# Mutating a minibinder against a TetR family regulator

The target was a TetR family transcriptional regulator from Actinomycetes.

Target sequence: MAARRERRLRRGDGGAGDAKDRARPAGRLTFSERLRPIDLAVRDWARRDPAVAERLRRVDNRRMELLRETIGTFCTDPDEIEARSLMAFCMAIGSHFLAAEHPGRTRAEVIETAGSLILDRPPHRLGH

Starting binder: MKREERYFRKLIELLEEMLEYVLSGDVSEELAERAIEAGEALAEAIKKGDFVPEEAEEEFDRALEKMKREARERRRRR

This is the structural model for those sequences.
Amino acid sequence: MAARRERRLRRGDGGAGDAKDRARPAGRLTFSERLRPIDLAVRDWARRDPAVAERLRRVDNRRMELLRETIGTFCTDPDEIEARSLMAFCMAIGSHFLAAEHPGRTRAEVIETAGSLILDRPPHRLGH
Amino acid sequence: MKREERYFRKLIELLEEMLEYVLSGDVSEELAERAIEAGEALAEAIKKGDFVPEEAEEEFDRALEKMKREARERRRRR
């Protein structure tokens, strides 16, 4: 019973059609190429200005809330929700700073695949 | 000097209000893109140590205010 329910939750969340929908709010907000120059400017200035750093902390806390809501639709473990949320957020921020190239792929393609991996956790195989 | 600080304050406010706009409900992607485009002009000016035309700063203010009003309106309708 419990294993079937948990597997059903994982399959439902990991279904092929759901990755786009689950990544959508966080991806649109945090991966927007249009927002990147603004976010980088603010984060750079926050390193020198405690008042801006405090405001940015609140923005980032709200971003984490959005990620938790998204991931909470298919995860029930609070520690897993937090970890997946952090991973998604780190990927979004890192994509702004990383200069690495992706042979044969665009950054956007790689981020979409990474988002699917974060949101489509395979049952039990990776936990061990 | 003060201009750069004004631009930064506008940019952090844009980050704040964009999140509230998204969280308030349906998003006009056109309005969000207008606000981001205007913010990009401010960010570029900061990076270059330059000024934006007054019209560009006014467009930022208009787009930001419209986002705030729509988010407020959606909260009232809940």
């Amino acid at each position: 019973m419990a294993a079937r329910r948990e597997r059903r939750l994982r399959r439902g969340d990991g279904g092929a059609g759901d990755a786009k929908d689950r990544a959508r709010p966080a991806g649109r907000l945090t991966f927007s190429e249009r927002l990147r120059p603004i976010d980088l400017a603010v984060r750079d200035w926050a390193r020198r200005d405690p008042a801006v750093a405090e405001r940015l902390r609140r923005v980032d806390n709200r971003r984490m809330e959005l990620l938790r809501e998204t991931i909470g639709t298919f995860c029930t473990d609070p520690d897993e929700i937090e970890a997946r949320s952090l991973m998604a957020f780190c990927m979004a921020i890192g994509s702004h700073f990383l200069a690495a190239e992706h042979p044969g792929r665009t950054r956007a393609e790689v981020i979409e695949t990474a988002g699917s991996l974060i949101l489509d956790r395979p049952p039990h195989r990776l936990g061990h | 000097m003060k201009r750069e600080e004004r631009y930064f304050r506008k940019l952090i406010e844009l980050l704040e209000e964009m999140l509230e706009y998204v969280l308030s409900g349906d998003v006009s992607e056109e309005l969000a893109e207008r606000a981001i485009e205007a913010g990009e002009a401010l960010a570029e000016a900061i990076k270059k140590g330059d000024f934006v035309p007054e019209e560009a700063e006014e467009e930022f203010d208009r787009a930001l205010e419209k986002m705030k009003r729509e988010a407020r309106e959606r909260r009232r309708r809940r």

Nothing was measured in a lab: every structure and every effect below is a computer prediction.

## Step 1: L19K+E33H

L19K+E33H and predicted binding to the target: sharply downward. In the starting design, the first parent, L19 on binder helix 1 lay against target V59 and R63, while E33 on helix 2 grazed target R34. The mutant could not be placed reliably and was dropped. Lysine may have been repelled by the target's arginines, though neither mutation was tested alone.

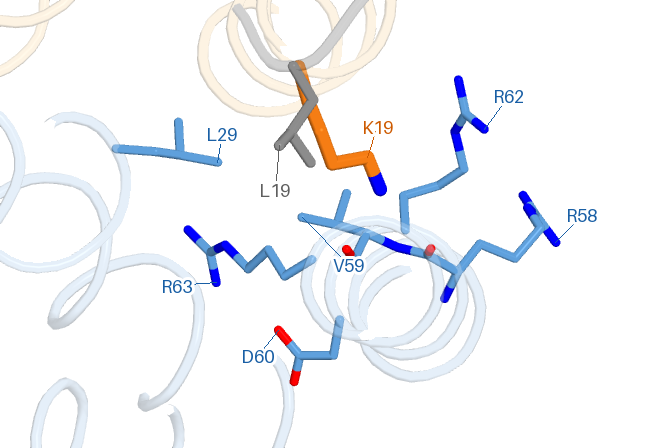
L19K overlaid on the parent's pose, with the old side chain in gray, the new one in orange, and target residues including V59, R62 and R63 in blue. Dashes in these pictures mark polar contacts in a single prediction; the text goes by what most predictions agree on, which may be fewer bonds.

## Step 2: E29P+G39V

The E29P+G39V change seemed to hurt predicted binding badly. On binder helix 2, E29 and G39 had only brushed target R28 and I38, respectively, yet the mutant had no dependable binding position. Proline can disrupt a helix and valine needs more room than glycine, so either could have been responsible.

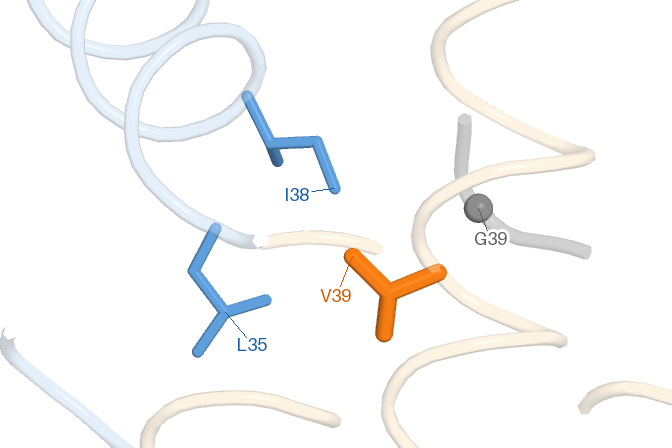
G39V beside target L35 and I38.

## Step 3: E16D+I36V

Following E16D+I36V, predicted binding was reduced. Both shorter side chains kept their partners: binder D16 still formed a salt bridge with target R55 and touched V59, and binder V36 still met target R34 and L35. Losing a carbon at each site may have loosened the fit, but the contacts did not show why.

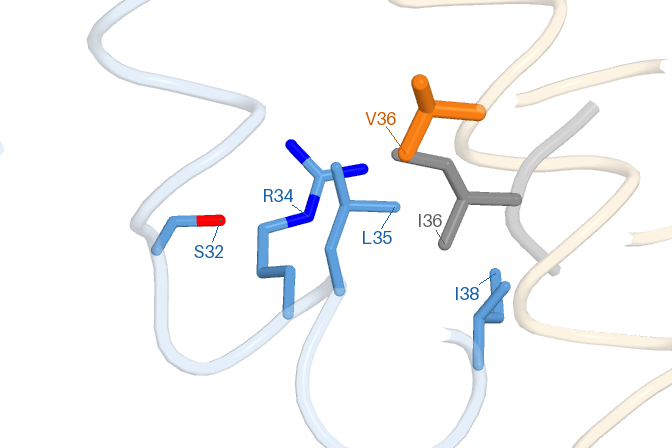
I36V with target S32, R34, L35 and I38.

## Step 4: E13L+E29D

For E13L+E29D, the direction of predicted binding was downward. Binder position 13 skimmed target R55 before and after, while position 29 lost its faint touch on target R28. Binder E5 gained contact with target W45. These small differences offered no clear explanation.

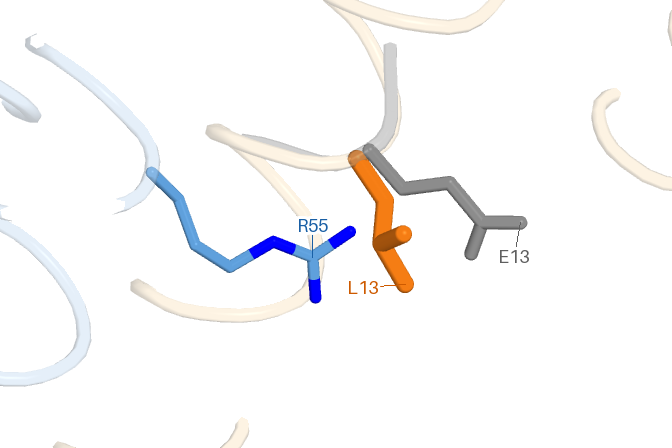
E13L next to target R55.

## Step 5: R9L+E20T

The R9L+E20T change appeared to do serious harm to modelled binding. In the parent's first helix, R9 had grazed target R55 and E20 had formed a salt bridge with target R62. No convincing complex emerged for the mutant. Losing that charge pair was a plausible cause, although R9L could also have contributed.

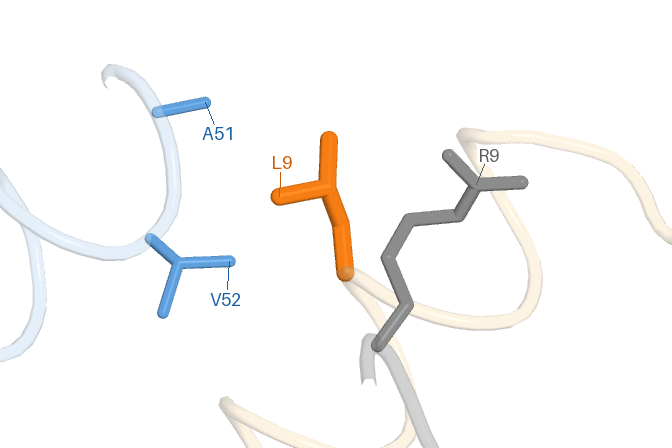
R9L near target A51 and V52.

## Step 6: E29L+E37D

Following E29L+E37D, predicted binding was essentially unaltered. Binder position 29 gave up its marginal contact with target R28, while position 37 went from brushing target R34 to forming a salt bridge with it. Binder E5 also reached target W45. The new contacts brought no net benefit, and the parent stayed.

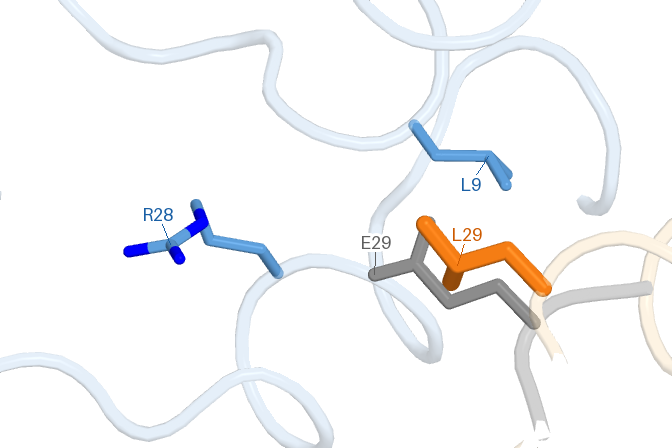
E29L with target L9 and R28.

## Step 7: L23K+I36E

L23K+I36E and computed binding: steeply downward. Binder L23 had sat at the fringe of target R62 and L66, and binder I36 had rested on target R34 and L35. With both made charged, the binder found no trustworthy placement. Glutamate may have been a poor neighbor for target L35, or lysine for target R62.

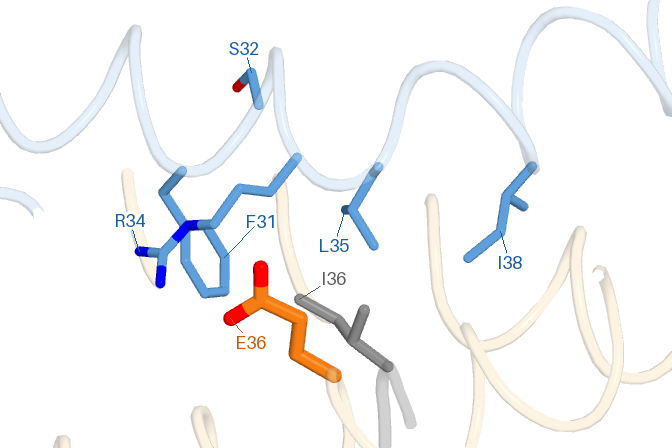
I36E among target F31, S32, R34, L35 and I38.

## Step 8: L11Y

The L11Y change seemed to hurt in the prediction. Tyrosine kept this helix 1 position against target I38, but the binder shifted. Despite new contacts with target W45 and V59, binder L15 lost target L35 and V42, and binder I36 lost target R34. The ring was probably too bulky to sit where leucine had.

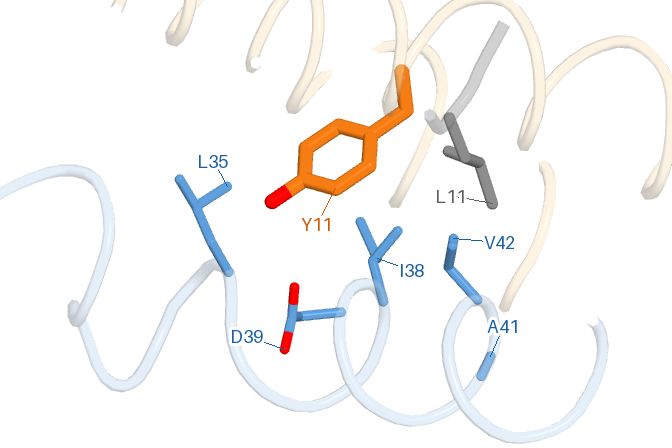
L11Y facing target L35, I38, D39, A41 and V42.

## Step 9: E20W+I36F

Following E20W+I36F, modelled binding was reduced, so the starting design remained the parent. Binder W20 traded a salt bridge with target R62 for a glancing touch. Binder F36 kept target R34 and L35 and added L29. The lost charge pair may have outweighed the extra packing, but the two effects could not be separated.

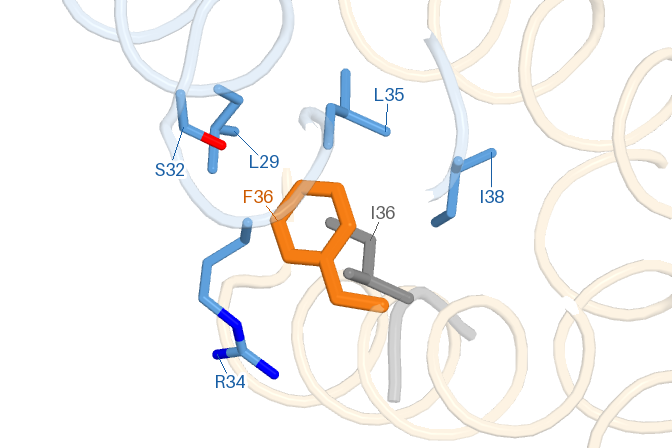
I36F with target L29, S32, R34, L35 and I38.

## Step 10: E40Q

For E40Q, predicted binding moved upward. On binder helix 2, E40 had formed a salt bridge with target R34. Glutamine instead hydrogen-bonded to that residue's backbone and leaned on target I38, while binder V27 gained target L29. Unlike a charged carboxylate, an amide can donate a hydrogen bond, and it probably sat more comfortably beside isoleucine. E40Q was carried forward.

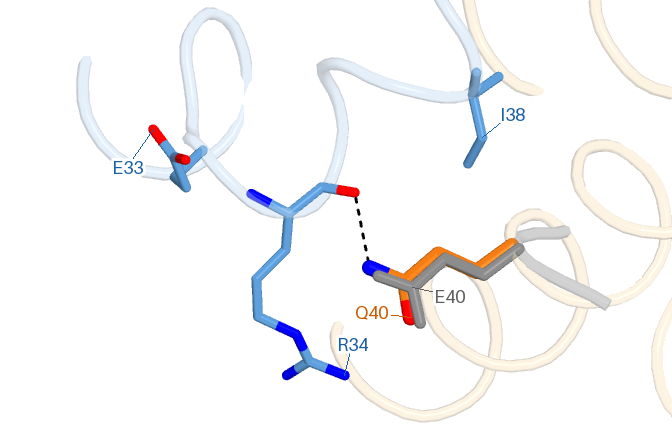
E40Q beside target E33, R34 and I38.

## Step 11: Q40W

The Q40W change seemed to do almost nothing to predicted binding. Tryptophan preserved the hydrogen bond to the target R34 backbone and spread across target R34, P37 and I38. Binder R9 gained target W45, while binder E29 lost a salt bridge with target R28. The shared hydrogen bond may have mattered more than size. Q40 stayed.

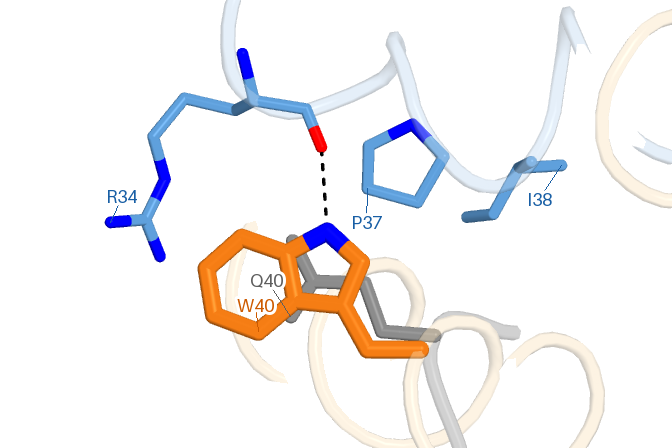
Q40W with target R34, P37 and I38.

## Step 12: L19Q+I46L

Following L19Q+I46L, predicted binding was enhanced. Binder L19 had nestled among target T30, V59, R62 and R63. Glutamine stayed against both arginines and hydrogen-bonded to T30, and binder L23 settled onto target L66. Position 46, on helix 2, had no stable target contact before or after. The hydrogen bond was thus a tempting explanation, though I46L could have helped indirectly. Both mutations joined the parent.

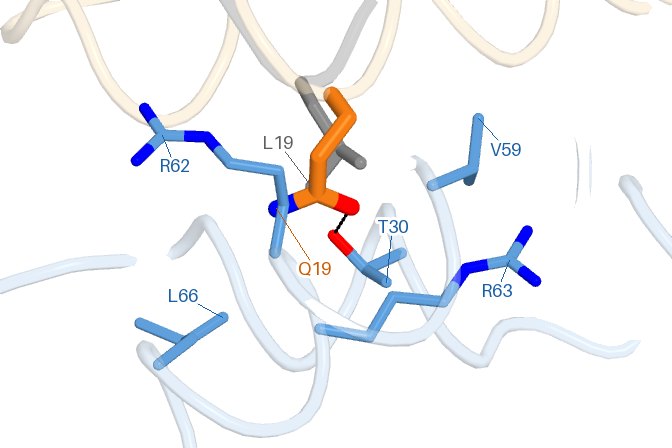
L19Q among target T30, V59, R62, R63 and L66.

## Step 13: R3K+V22L

R3K+V22L and predicted binding: no real movement, so neither mutation was kept. Binder position 3 made no lasting target contact with either side chain. Binder L22 retained valine's contacts with target A26 and L29 and added T30. However, binder Q19 lost target R63 and binder A32 lost target L29, perhaps cancelling the gain.

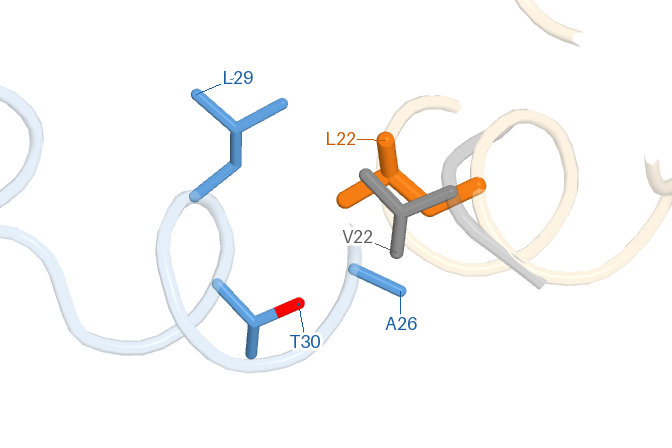
V22L beside target A26, L29 and T30.

## Step 14: K47L

The K47L change seemed to hurt computed binding severely. On binder helix 2, K47 had no regular partner on the target, whereas leucine reached target P37 and A41. Binder L15 gained target V59, but binder L14 lost target I38 and binder A32 lost target L29. The new hydrophobic contact may have pulled the helices out of a better arrangement.

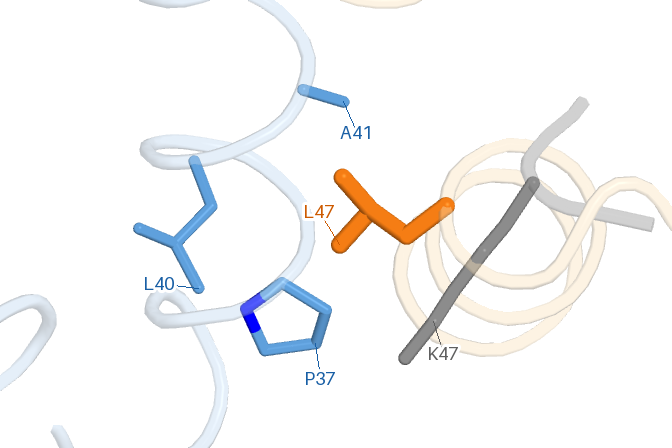
K47L near target P37, L40 and A41.

## Step 15: Q19F+E29R

Following Q19F+E29R, predicted binding was greatly reduced. Binder F19 lost the hydrogen bond to target T30 and the contact with R62, keeping only R63. Binder positions 29 and 32 both lost touch with target L29. This fitted a preference for a neutral, polar residue at 19, although adding arginine near an arginine-rich surface might also have been costly.

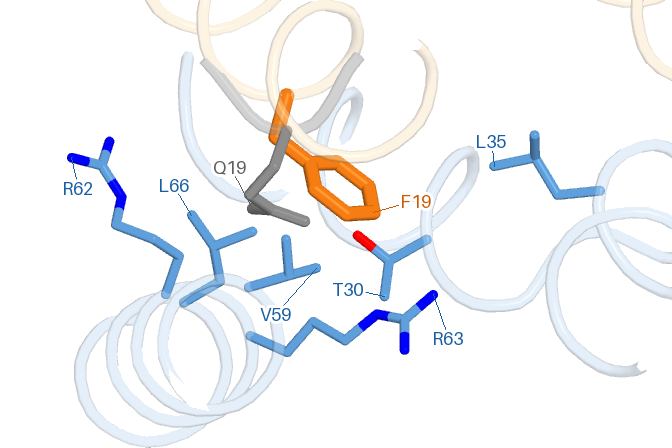
Q19F with target residues including T30, V59, R62 and R63.

## Step 16: E16T

For E16T, expected binding went sharply downward, and the parent was retained. Binder E16 had paired with target R55 and lain against V59, and the mutant could not be positioned with any certainty. Threonine is short, uncharged and less suited to a helix. This single mutation suggested that glutamate's charge and reach mattered, in line with the milder setback for E16D+I36V.

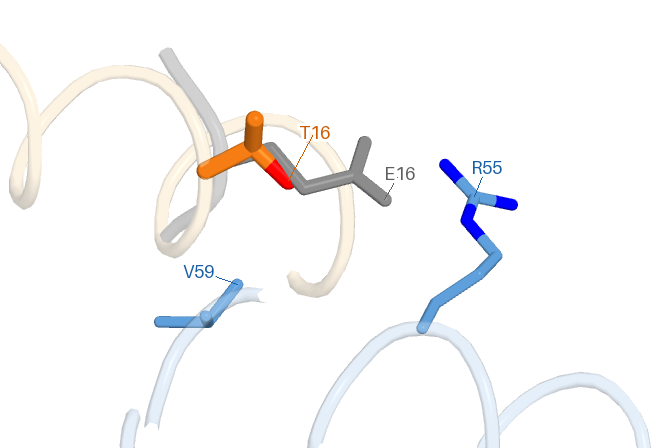
E16T overlaid on the parent's pose, beside target R55 and V59.

## Step 17: F8A+E55A

The F8A+E55A change seemed to help predicted binding. Binder F8 had touched target A41 and W45, and alanine kept only W45. Position 55, on binder helix 3, had no consistent target contact either way. Binder E4 gained target W45 and binder L11 gained target V42, while binder L14 and L15 lost target I38 and binder E16 lost target V59. Binder E5 also came close to the like-charged target D49.

Removing the ring may have let helix 1 settle differently around target W45, but a contribution from E55A could not be excluded. Both mutations were carried forward.

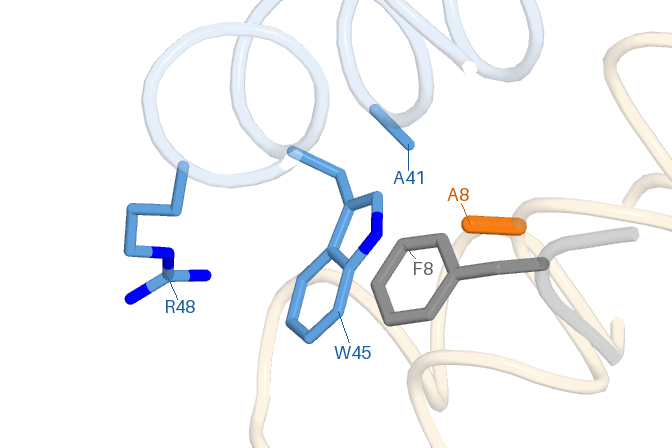
F8A facing target A41, W45 and R48.

## Step 18: I12V

Following I12V, modelled binding was about the same. On binder helix 1, valine held on to target V42 and R55 and exchanged L56 for V52. This largely hydrophobic patch apparently accepted either branched side chain. The parent kept I12.

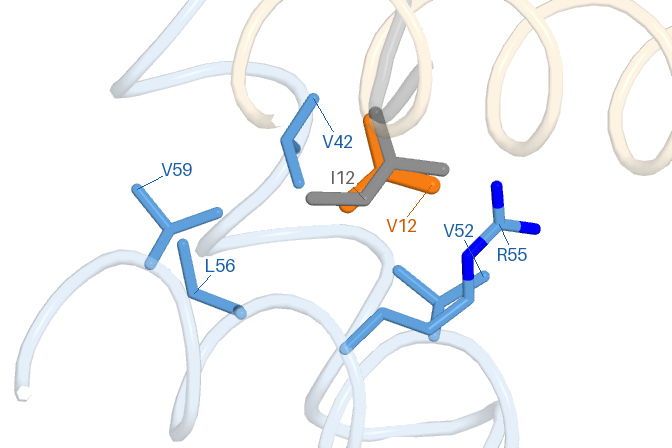
I12V among target V42, V52, R55, L56 and V59.

## Step 19: V22I

V22I and predicted binding: no clear direction. Binder V22 had touched target A26, and isoleucine extended to L29 as well, while binder Q19 lost target V59. As with leucine earlier, extra bulk here seemed to trade one contact for another. V22 remained.

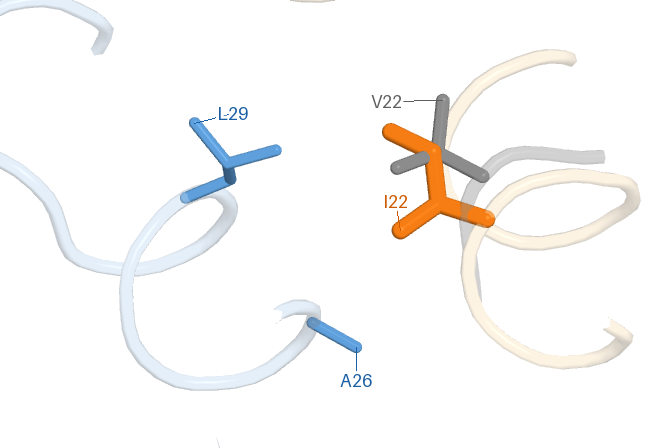
V22I next to target A26 and L29.

## The final design

The best design was the parent made in step 17, carrying F8A+L19Q+E40Q+I46L+E55A. Its predicted binding was far better than the starting design's, and its interface was modelled with confidence.

Final sequence: MKREERYARKLIELLEEMQEYVLSGDVSEELAERAIEAGQALAEALKKGDFVPEAAEEEFDRALEKMKREARERRRRR

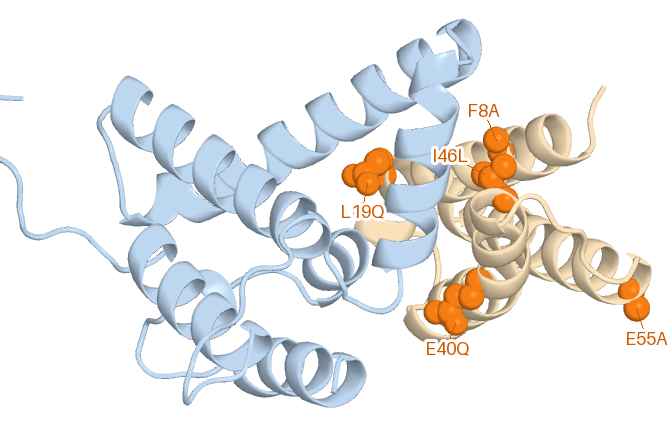
The whole final complex, with the target in pale blue, the binder in pale orange and side chains that differ from the start as orange spheres.

## What this target wants from a binder

The predictions favored a two-helix face with a center of modestly sized hydrophobic residues. Binder L11, I12 and L15 covered target L35, I38, V42, L56 and V59, while binder M18, V22 and I36 extended the packing to target A26, L29 and R34. At the other end, binder A8 and L46 met target W45, though each arrived with a second mutation. Similar aliphatic residues were tolerated at binder positions 12 and 22.

Around that center, the predictions favored three polar contacts: glutamate at binder position 16 for target R55, glutamine at 19 for target T30, and a neutral hydrogen-bond donor at 40 for the target R34 backbone. Single mutations supported the choices at 16 and 40, whereas the evidence at 19 came only from pairs.

The clearest things to avoid in the binder were tyrosine at 11, threonine at 16 and leucine at 47. Replacing E20 or I36, or putting lysine or phenylalanine at 19, also fared poorly, always in double mutants. Added contact alone was an unreliable guide: several mutations reached more of the target without improving predicted binding.